The target was an MmcQ/YjbR family DNA-binding protein from Rhodobacterales: MTETSDLPMTEDALCAFCDALPGATRSQPFGPGIEVWKIGGKIFALMAPGSGRISVKCADPEFAAMLIETGRAQKAPYLPRGGWISVGFGAQDTDEMAHRLRESHATVRASLPRRVREGLD

The starting design was an 88-residue minibinder: MSEKLKKRQIRRLRRYFKRLAKGKVPFFDPRNANIILEIFKEHNIKISKETLKEIREYLEKASKENPDRDFSAPFKLLKELEEFSKQQ

Backbone model:
Amino acid sequence: MTETSDLPMTEDALCAFCDALPGATRSQPFGPGIEVWKIGGKIFALMAPGSGRISVKCADPEFAAMLIETGRAQKAPYLPRGGWISVGFGAQDTDEMAHRLRESHATVRASLPRRVREGLD
Amino acid sequence: MSEKLKKRQIRRLRRYFKRLAKGKVPFFDPRNANIILEIFKEHNIKISKETLKEIREYLEKASKENPDRDFSAPFKLLKELEEFSKQQ
Repeated sequence: MTETSDLPMTEDALCAFCDALPGATRSQPFGPGIEVWKIGGKIFALMAPGSGRISVKCADPEFAAMLIETGRAQKAPYLPRGGWISVGFGAQDTDEMAHRLRESHATVRASLPRRVREGLD
Repeated sequence: MSEKLKKRQIRRLRRYFKRLAKGKVPFFDPRNANIILEIFKEHNIKISKETLKEIREYLEKASKENPDRDFSAPFKLLKELEEFSKQQ
């Protein structure tokens, strides 16, 4: 039997994974058509339900640019700054998607002002 | 046939790979390394034997420092790239 880590995350599993990340809050600041996850007031993931895609931040903007340039990711909508990518979570296995989400969460958390990070502990 | 990369894109990939080989990529993970190696193979991007040796040394060090992570995929791909390099 193939391990579930070799299969893509479902949308529900992806939402549950994001919800469970330390300090994560979920809201719909752009209306009911877009789920947004934040840590310390900053976005670390954004998804339109039913789209099959989620936007996440890479720790290294050069890596993000390479993924986009080689067609492995797309430019993230609403988040035009470097380091953001849109990935199709149906094309990723669970472990790869978890990696992308953990990297984004950690990257955004590290960018928070010290006082904000300390308030999350 | 996949779309060919422009010279600028190839230079960026080589620069990123050298940074990876020197351990200067933040939030290192073998999945990121594997993706970059796959891109090099897919597009037949030439990598010098010196750079491949540096990457192998870095991956060996990273795997010893992270025994709970699976490095088998990037090592397998690196071996393929090393064999490809011998034909250059």

The site centered on the target's hydrophobic F63 and M66, with acidic D60, E62 and E69 along one edge, R72 at one end, and a polar patch around H99, R100 and E103. The binder covered it with two helices and the loop between them. Every binder residue discussed here is numbered below 50, and every target residue above. All the structures and effects that follow are computed predictions, untested at the bench.

The first mutant combined R31K, N32L and E42Q in helix 2, and was predicted to be a stronger binder than the starting design. K31 kept contact with the target's H99 but lost arginine's salt bridge to E96. L32 stayed against F63 without the hydrogen bonds to the polar patch, and Q42 gave up a salt bridge to R72. These losses do not explain the gain, which may have come from new packing of the binder's L5, Q9 and I39 against E69, T70 and M66, respectively. This mutant became the template, the best design so far and the basis for further mutations.

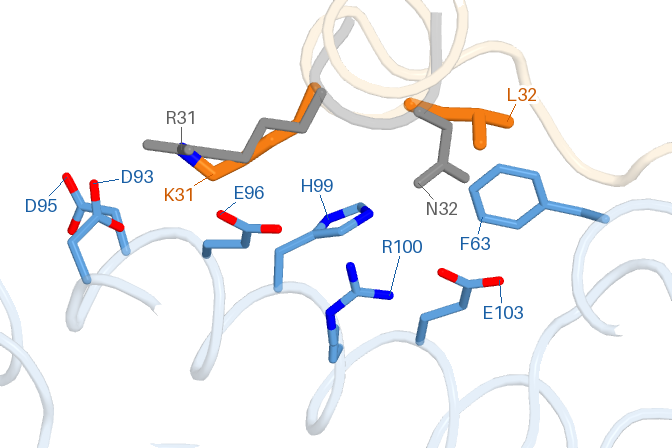
R31K and N32L near target F63, E96, H99, R100 and E103, with old side chains gray, new ones orange and target residues blue. These views use one predicted model apiece and draw its polar contacts as dashes; only those that persist from model to model count as bonds in the text.

R12Y, in helix 1, was a predicted loss for binding. Arginine had formed salt bridges to the target's E62 and E69 while lying against A65 and M66. Tyrosine touched the same residues and hydrogen-bonded to E69, but a neutral ring cannot form salt bridges. The recently gained packing by the binder's L5 and Q9 also disappeared, so both charge and fit may have contributed. The template kept R12.

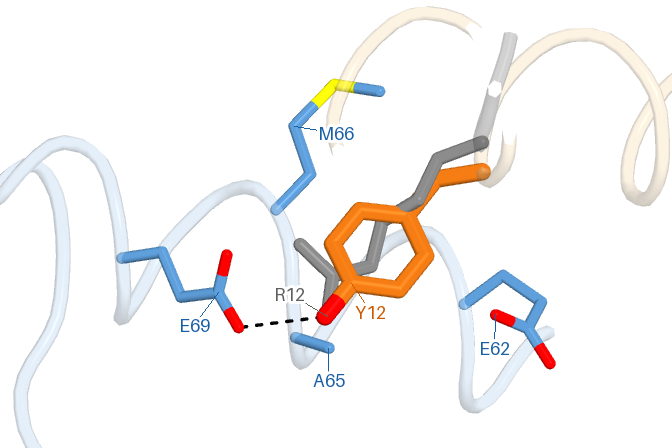
R12Y beside target E62, A65, M66 and E69.

Next came P26Y with I36W. The computed verdict was a large loss. In the loop, tyrosine only grazed the target's A59, as proline had. In helix 2, W36 kept isoleucine's contact with F63 and reached M66, while the binder's F40 lost its hold on that methionine. The bulky indole may have crowded the hydrophobic center, although it was not tried alone. Both mutations were dropped.

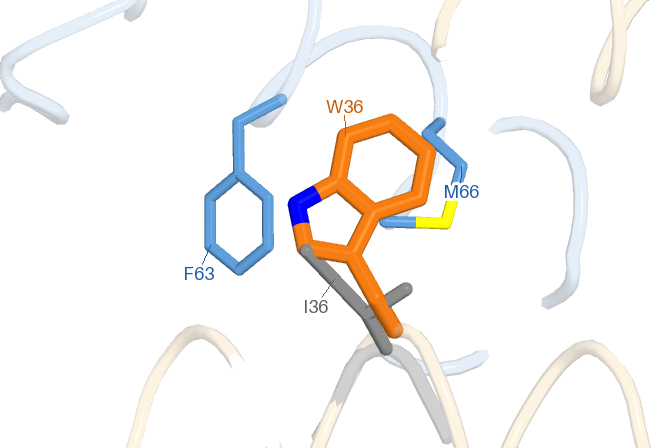
I36W with target F63 and M66.

With I35A and F40M, both in helix 2, the modelled complex held together far less tightly than the template's. I35 had rested on the target's F63, whereas alanine merely brushed R72. F40 had covered M66, whereas methionine found no stable partner. Stripping nonpolar contact from both central residues probably caused the loss, and the template stood.

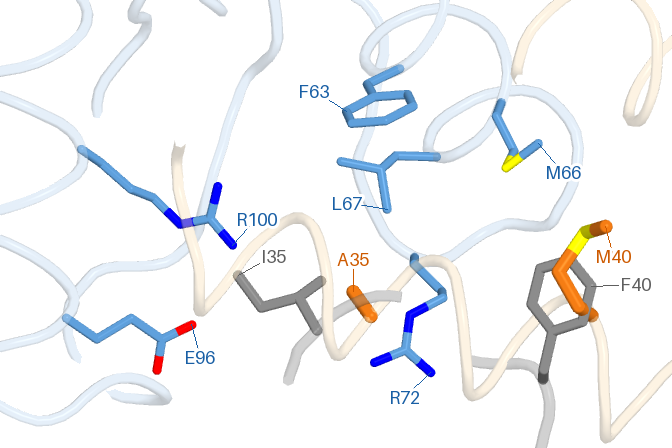
I35A and F40M near target F63, M66, L67 and R72.

The L32N mutant, which restored the original asparagine, was predicted to bind more strongly than the template. Like leucine, asparagine lay against the target's F63, but its amide also hydrogen-bonded to R100 and E103. An amide can both donate and accept hydrogen bonds, which seemed to suit this border between nonpolar and charged surfaces. The reversal suggested that the first mutant had improved despite N32L. The new template carried only R31K and E42Q.

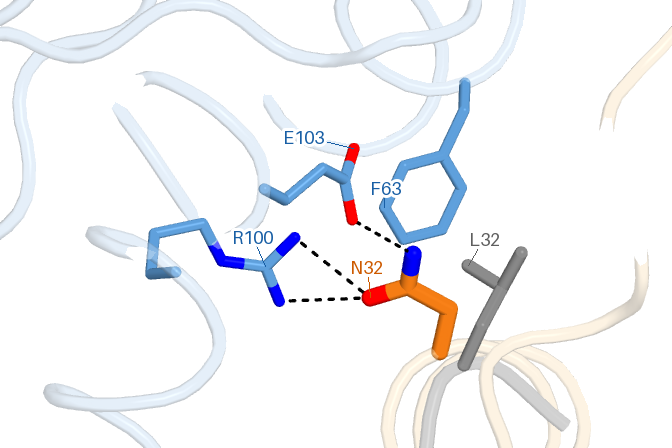
L32N with target F63, R100 and E103.

Together, R12V, K31R and I39P were a loss for predicted binding. V12 still touched the target's M66 and E69 but had no salt bridges, while R31 regained one to E96. P39 lost isoleucine's contacts with M66, T70 and R72, and proline, lacking a backbone NH, may also have disturbed helix 2. The whole binder shifted on the target, making the loss hard to assign, and none of the three was kept.

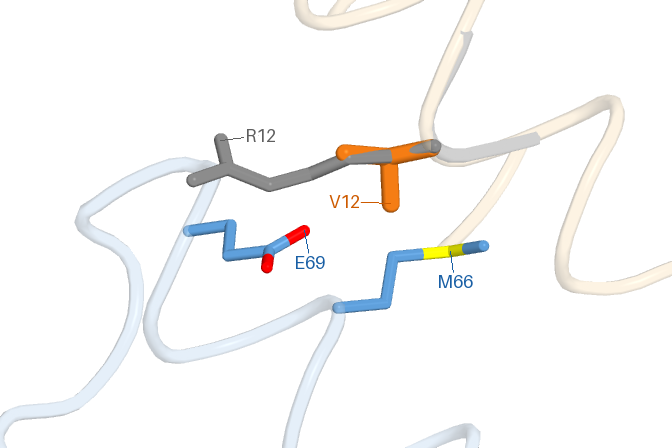
R12V near target M66 and E69, with the old binder overlaid on the new pose.

Y16D was then evaluated with K31H, and the prediction was a large loss. In the template, Y16 lightly touched the target's D60, and K31 lay against E96 and H99. The mutant could not be placed reliably on the target, so its contacts were unknown. Replacing a ring with a carboxylate near acidic D60 was a plausible cause, but K31H could not be excluded. The mutant was discarded.

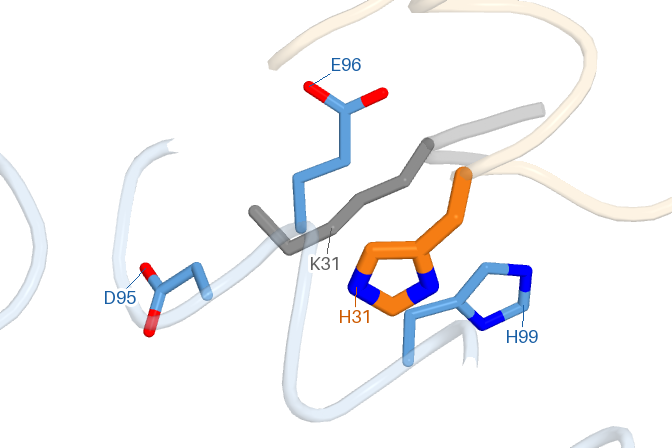
K31H with target D95, E96 and H99.

The complex carrying Y16F and R19H, both in helix 1, was predicted to be tighter than the template's. Where tyrosine had only skimmed the target's D60, phenylalanine settled against both D60 and F63. H19 replaced arginine's salt bridge to D60 with a hydrogen bond and close packing. Elsewhere, the binder's P26 closed on A59, and Q42 hydrogen-bonded to R72. Removing the hydroxyl may have let the ring join the hydrophobic center, though neither mutation was isolated. Both entered the template.

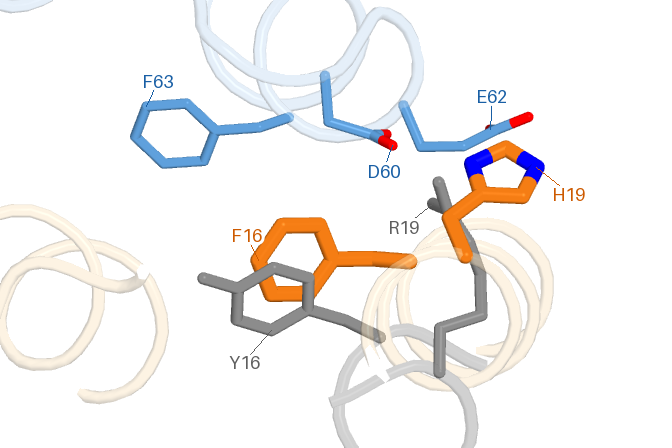
Y16F and R19H beside target D60, E62 and F63.

Built from this template, the Q42E mutant was computed to be neither stronger nor weaker. Glutamine's hydrogen bond to the target's R72 became a salt bridge. At the rim of an interface, water competes for charged groups, which may be why the ion pair brought no advantage. Q42 stayed.

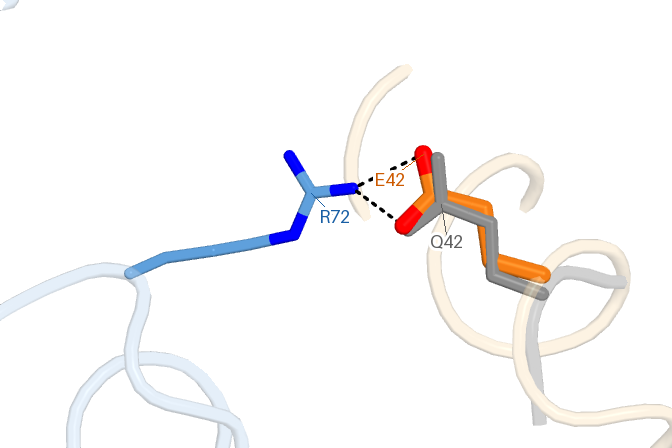
Q42E and target R72.

The combination of R15Y in helix 1 with K24F and D29S in the loop came out as a loss for modelled binding. R15 had leaned on the target's E62, whereas Y15 hardly reached D60. F24 remained as peripheral as lysine, and S29 exchanged packing on H99 for a hydrogen bond. The binder's F16 lost its packing on D60, and H19 its hydrogen bond there, so the cost may have been indirect. The template was unchanged.

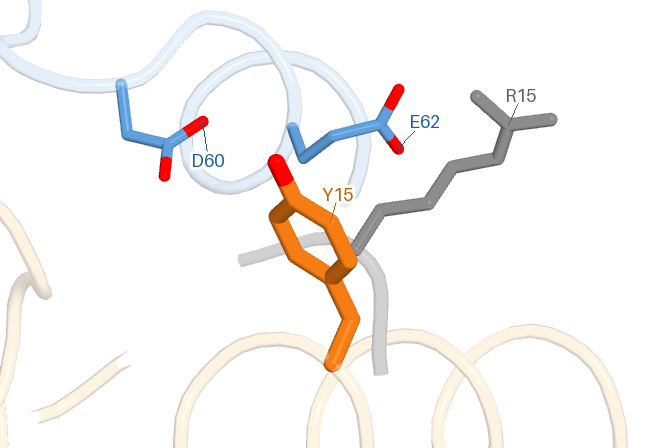
R15Y near target D60 and E62.

For R12H, P26Y and F27Y together, the predicted verdict was neutral. H12 preserved arginine's packing and replaced the salt bridges to the target's E62 and E69 with hydrogen bonds to both. In the loop, Y26 met A106 and A110 instead of A59, while Y27 kept E103 and A106, left A59, and added H99 and R102. Unlike tyrosine or valine at position 12, histidine retained polar bonds to both glutamates, which may have sufficed, unless the loop compensated for a loss. The mutations were not adopted.

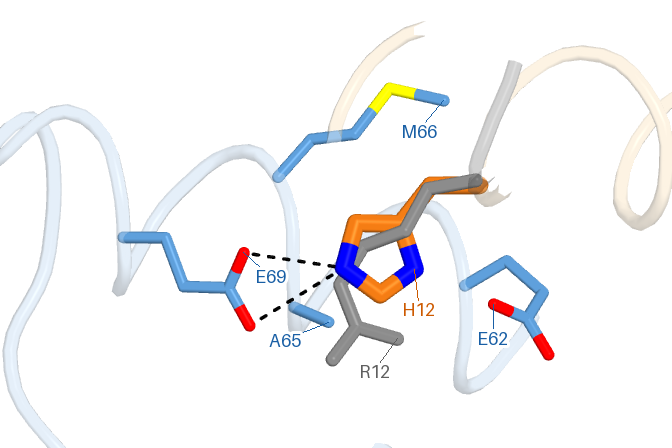
R12H among target E62, A65, M66 and E69.

With N32H and Q42W, the complex was expected to be about as tight as the template's. H32 stayed on the target's F63 and hydrogen-bonded to E103, but lost asparagine's hydrogen bonds to H99 and R100. Its ring lay against H99 and E103, perhaps making up the difference. W42 gave up the hydrogen bond to R72 and scarcely touched it. Neither mutation was retained.

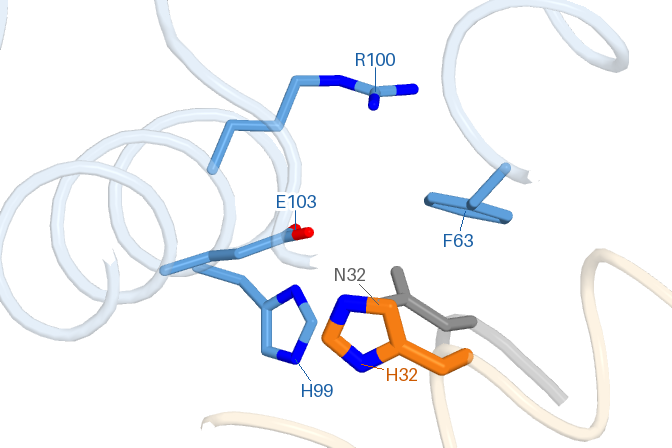
N32H with target F63, H99, R100 and E103.

A mutant bearing E38Q and Q42A in helix 2 was, by prediction, no stronger or weaker than the template. Position 38 made only glancing contact with the target's R72, whether charged or not, and alanine at 42 could not hydrogen-bond to it. With glutamate, tryptophan and alanine all tolerated at 42, that bond appeared to contribute little. The template remained.

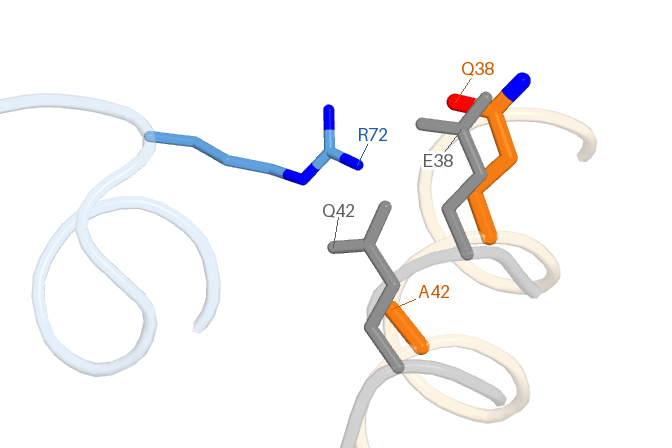
E38Q and Q42A near target R72.

The loop mutations V25I, F27M and D29L were binding-neutral in the model. I25 added the target's A59 to valine's contact with D60, and L29 added E103 to aspartate's contact with H99. M27 kept A106 but lost the ring's contacts with A59 and E103. These gains and losses may have cancelled, and the set was not carried forward.

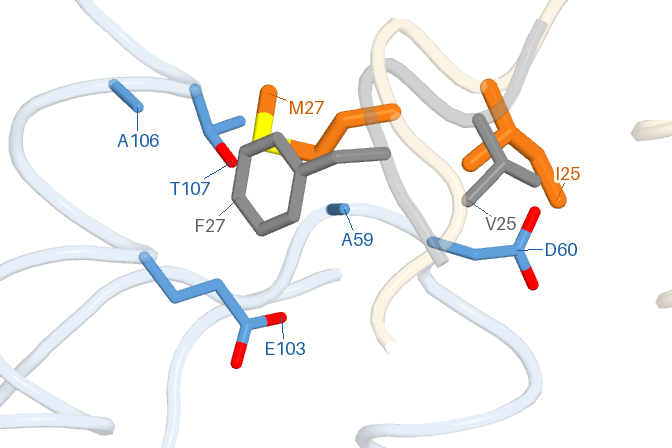
V25I and F27M with target A59, D60, E103, A106 and T107.

R8K, in helix 1, was assessed alone, and the computed verdict was neutral. Arginine had been at the edge of contact with the target's E69, whereas lysine lay against it and formed a salt bridge. Meanwhile, the binder's P26 and F40 slipped off A59 and M66, possibly offsetting any benefit. R8 was retained.

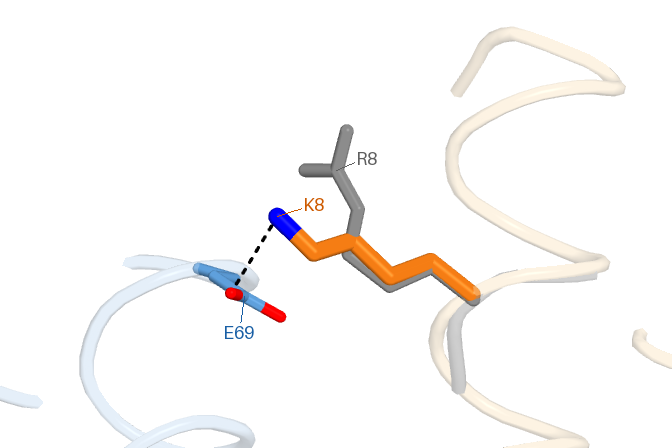
R8K and target E69.

The complex with Q9M and R15Y, both in helix 1, was predicted to be about as tight as the template's. M9 traded glutamine's hydrogen bond to the target's E69 and contact with T70 for packing against M66 and E69, apparently an even exchange. Y15 rested on E62 as arginine had, suggesting that R15Y need not be harmful in itself, despite its place in an earlier loss. Neither mutation was kept.

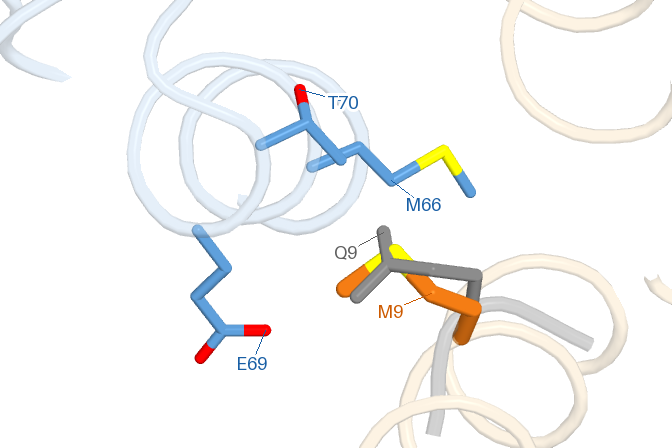
Q9M beside target M66, E69 and T70.

The best design was therefore the eighth mutant, which differed from the start by Y16F, R19H, R31K and E42Q. It had a confidently modelled interface and was predicted to bind far better than the starting design. Its sequence was: MSEKLKKRQIRRLRRFFKHLAKGKVPFFDPKNANIILEIFKQHNIKISKETLKEIREYLEKASKENPDRDFSAPFKLLKELEEFSKQQ

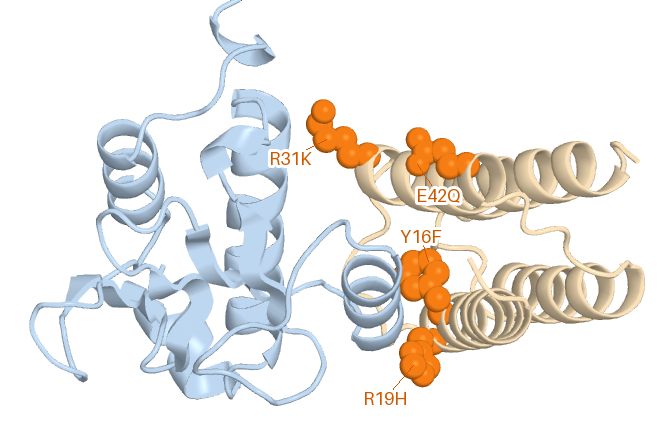
The final complex, with the target pale blue, the binder pale orange and side chains that differ from the start as orange spheres.

Overall, the predictions favored a close-fitting hydrophobic center, with the binder's F16, I35 and I36 on the target's F63, and F40 on M66. Around it, they favored polar partners: R12, or possibly histidine, spanning the target's E62 and E69; H19 on D60, in company with F16; and a hydrogen-bonding asparagine or histidine at 32, rather than leucine, facing E103. Binder positions 8, 9, 38 and 42 and much of the loop tolerated change, and extra salt bridges at the rim brought no predicted gain. The changes to avoid were tyrosine at 12 and, with less certainty because they came in combinations, valine at 12, aspartate at 16, alanine at 35, tryptophan at 36, proline at 39 and methionine at 40.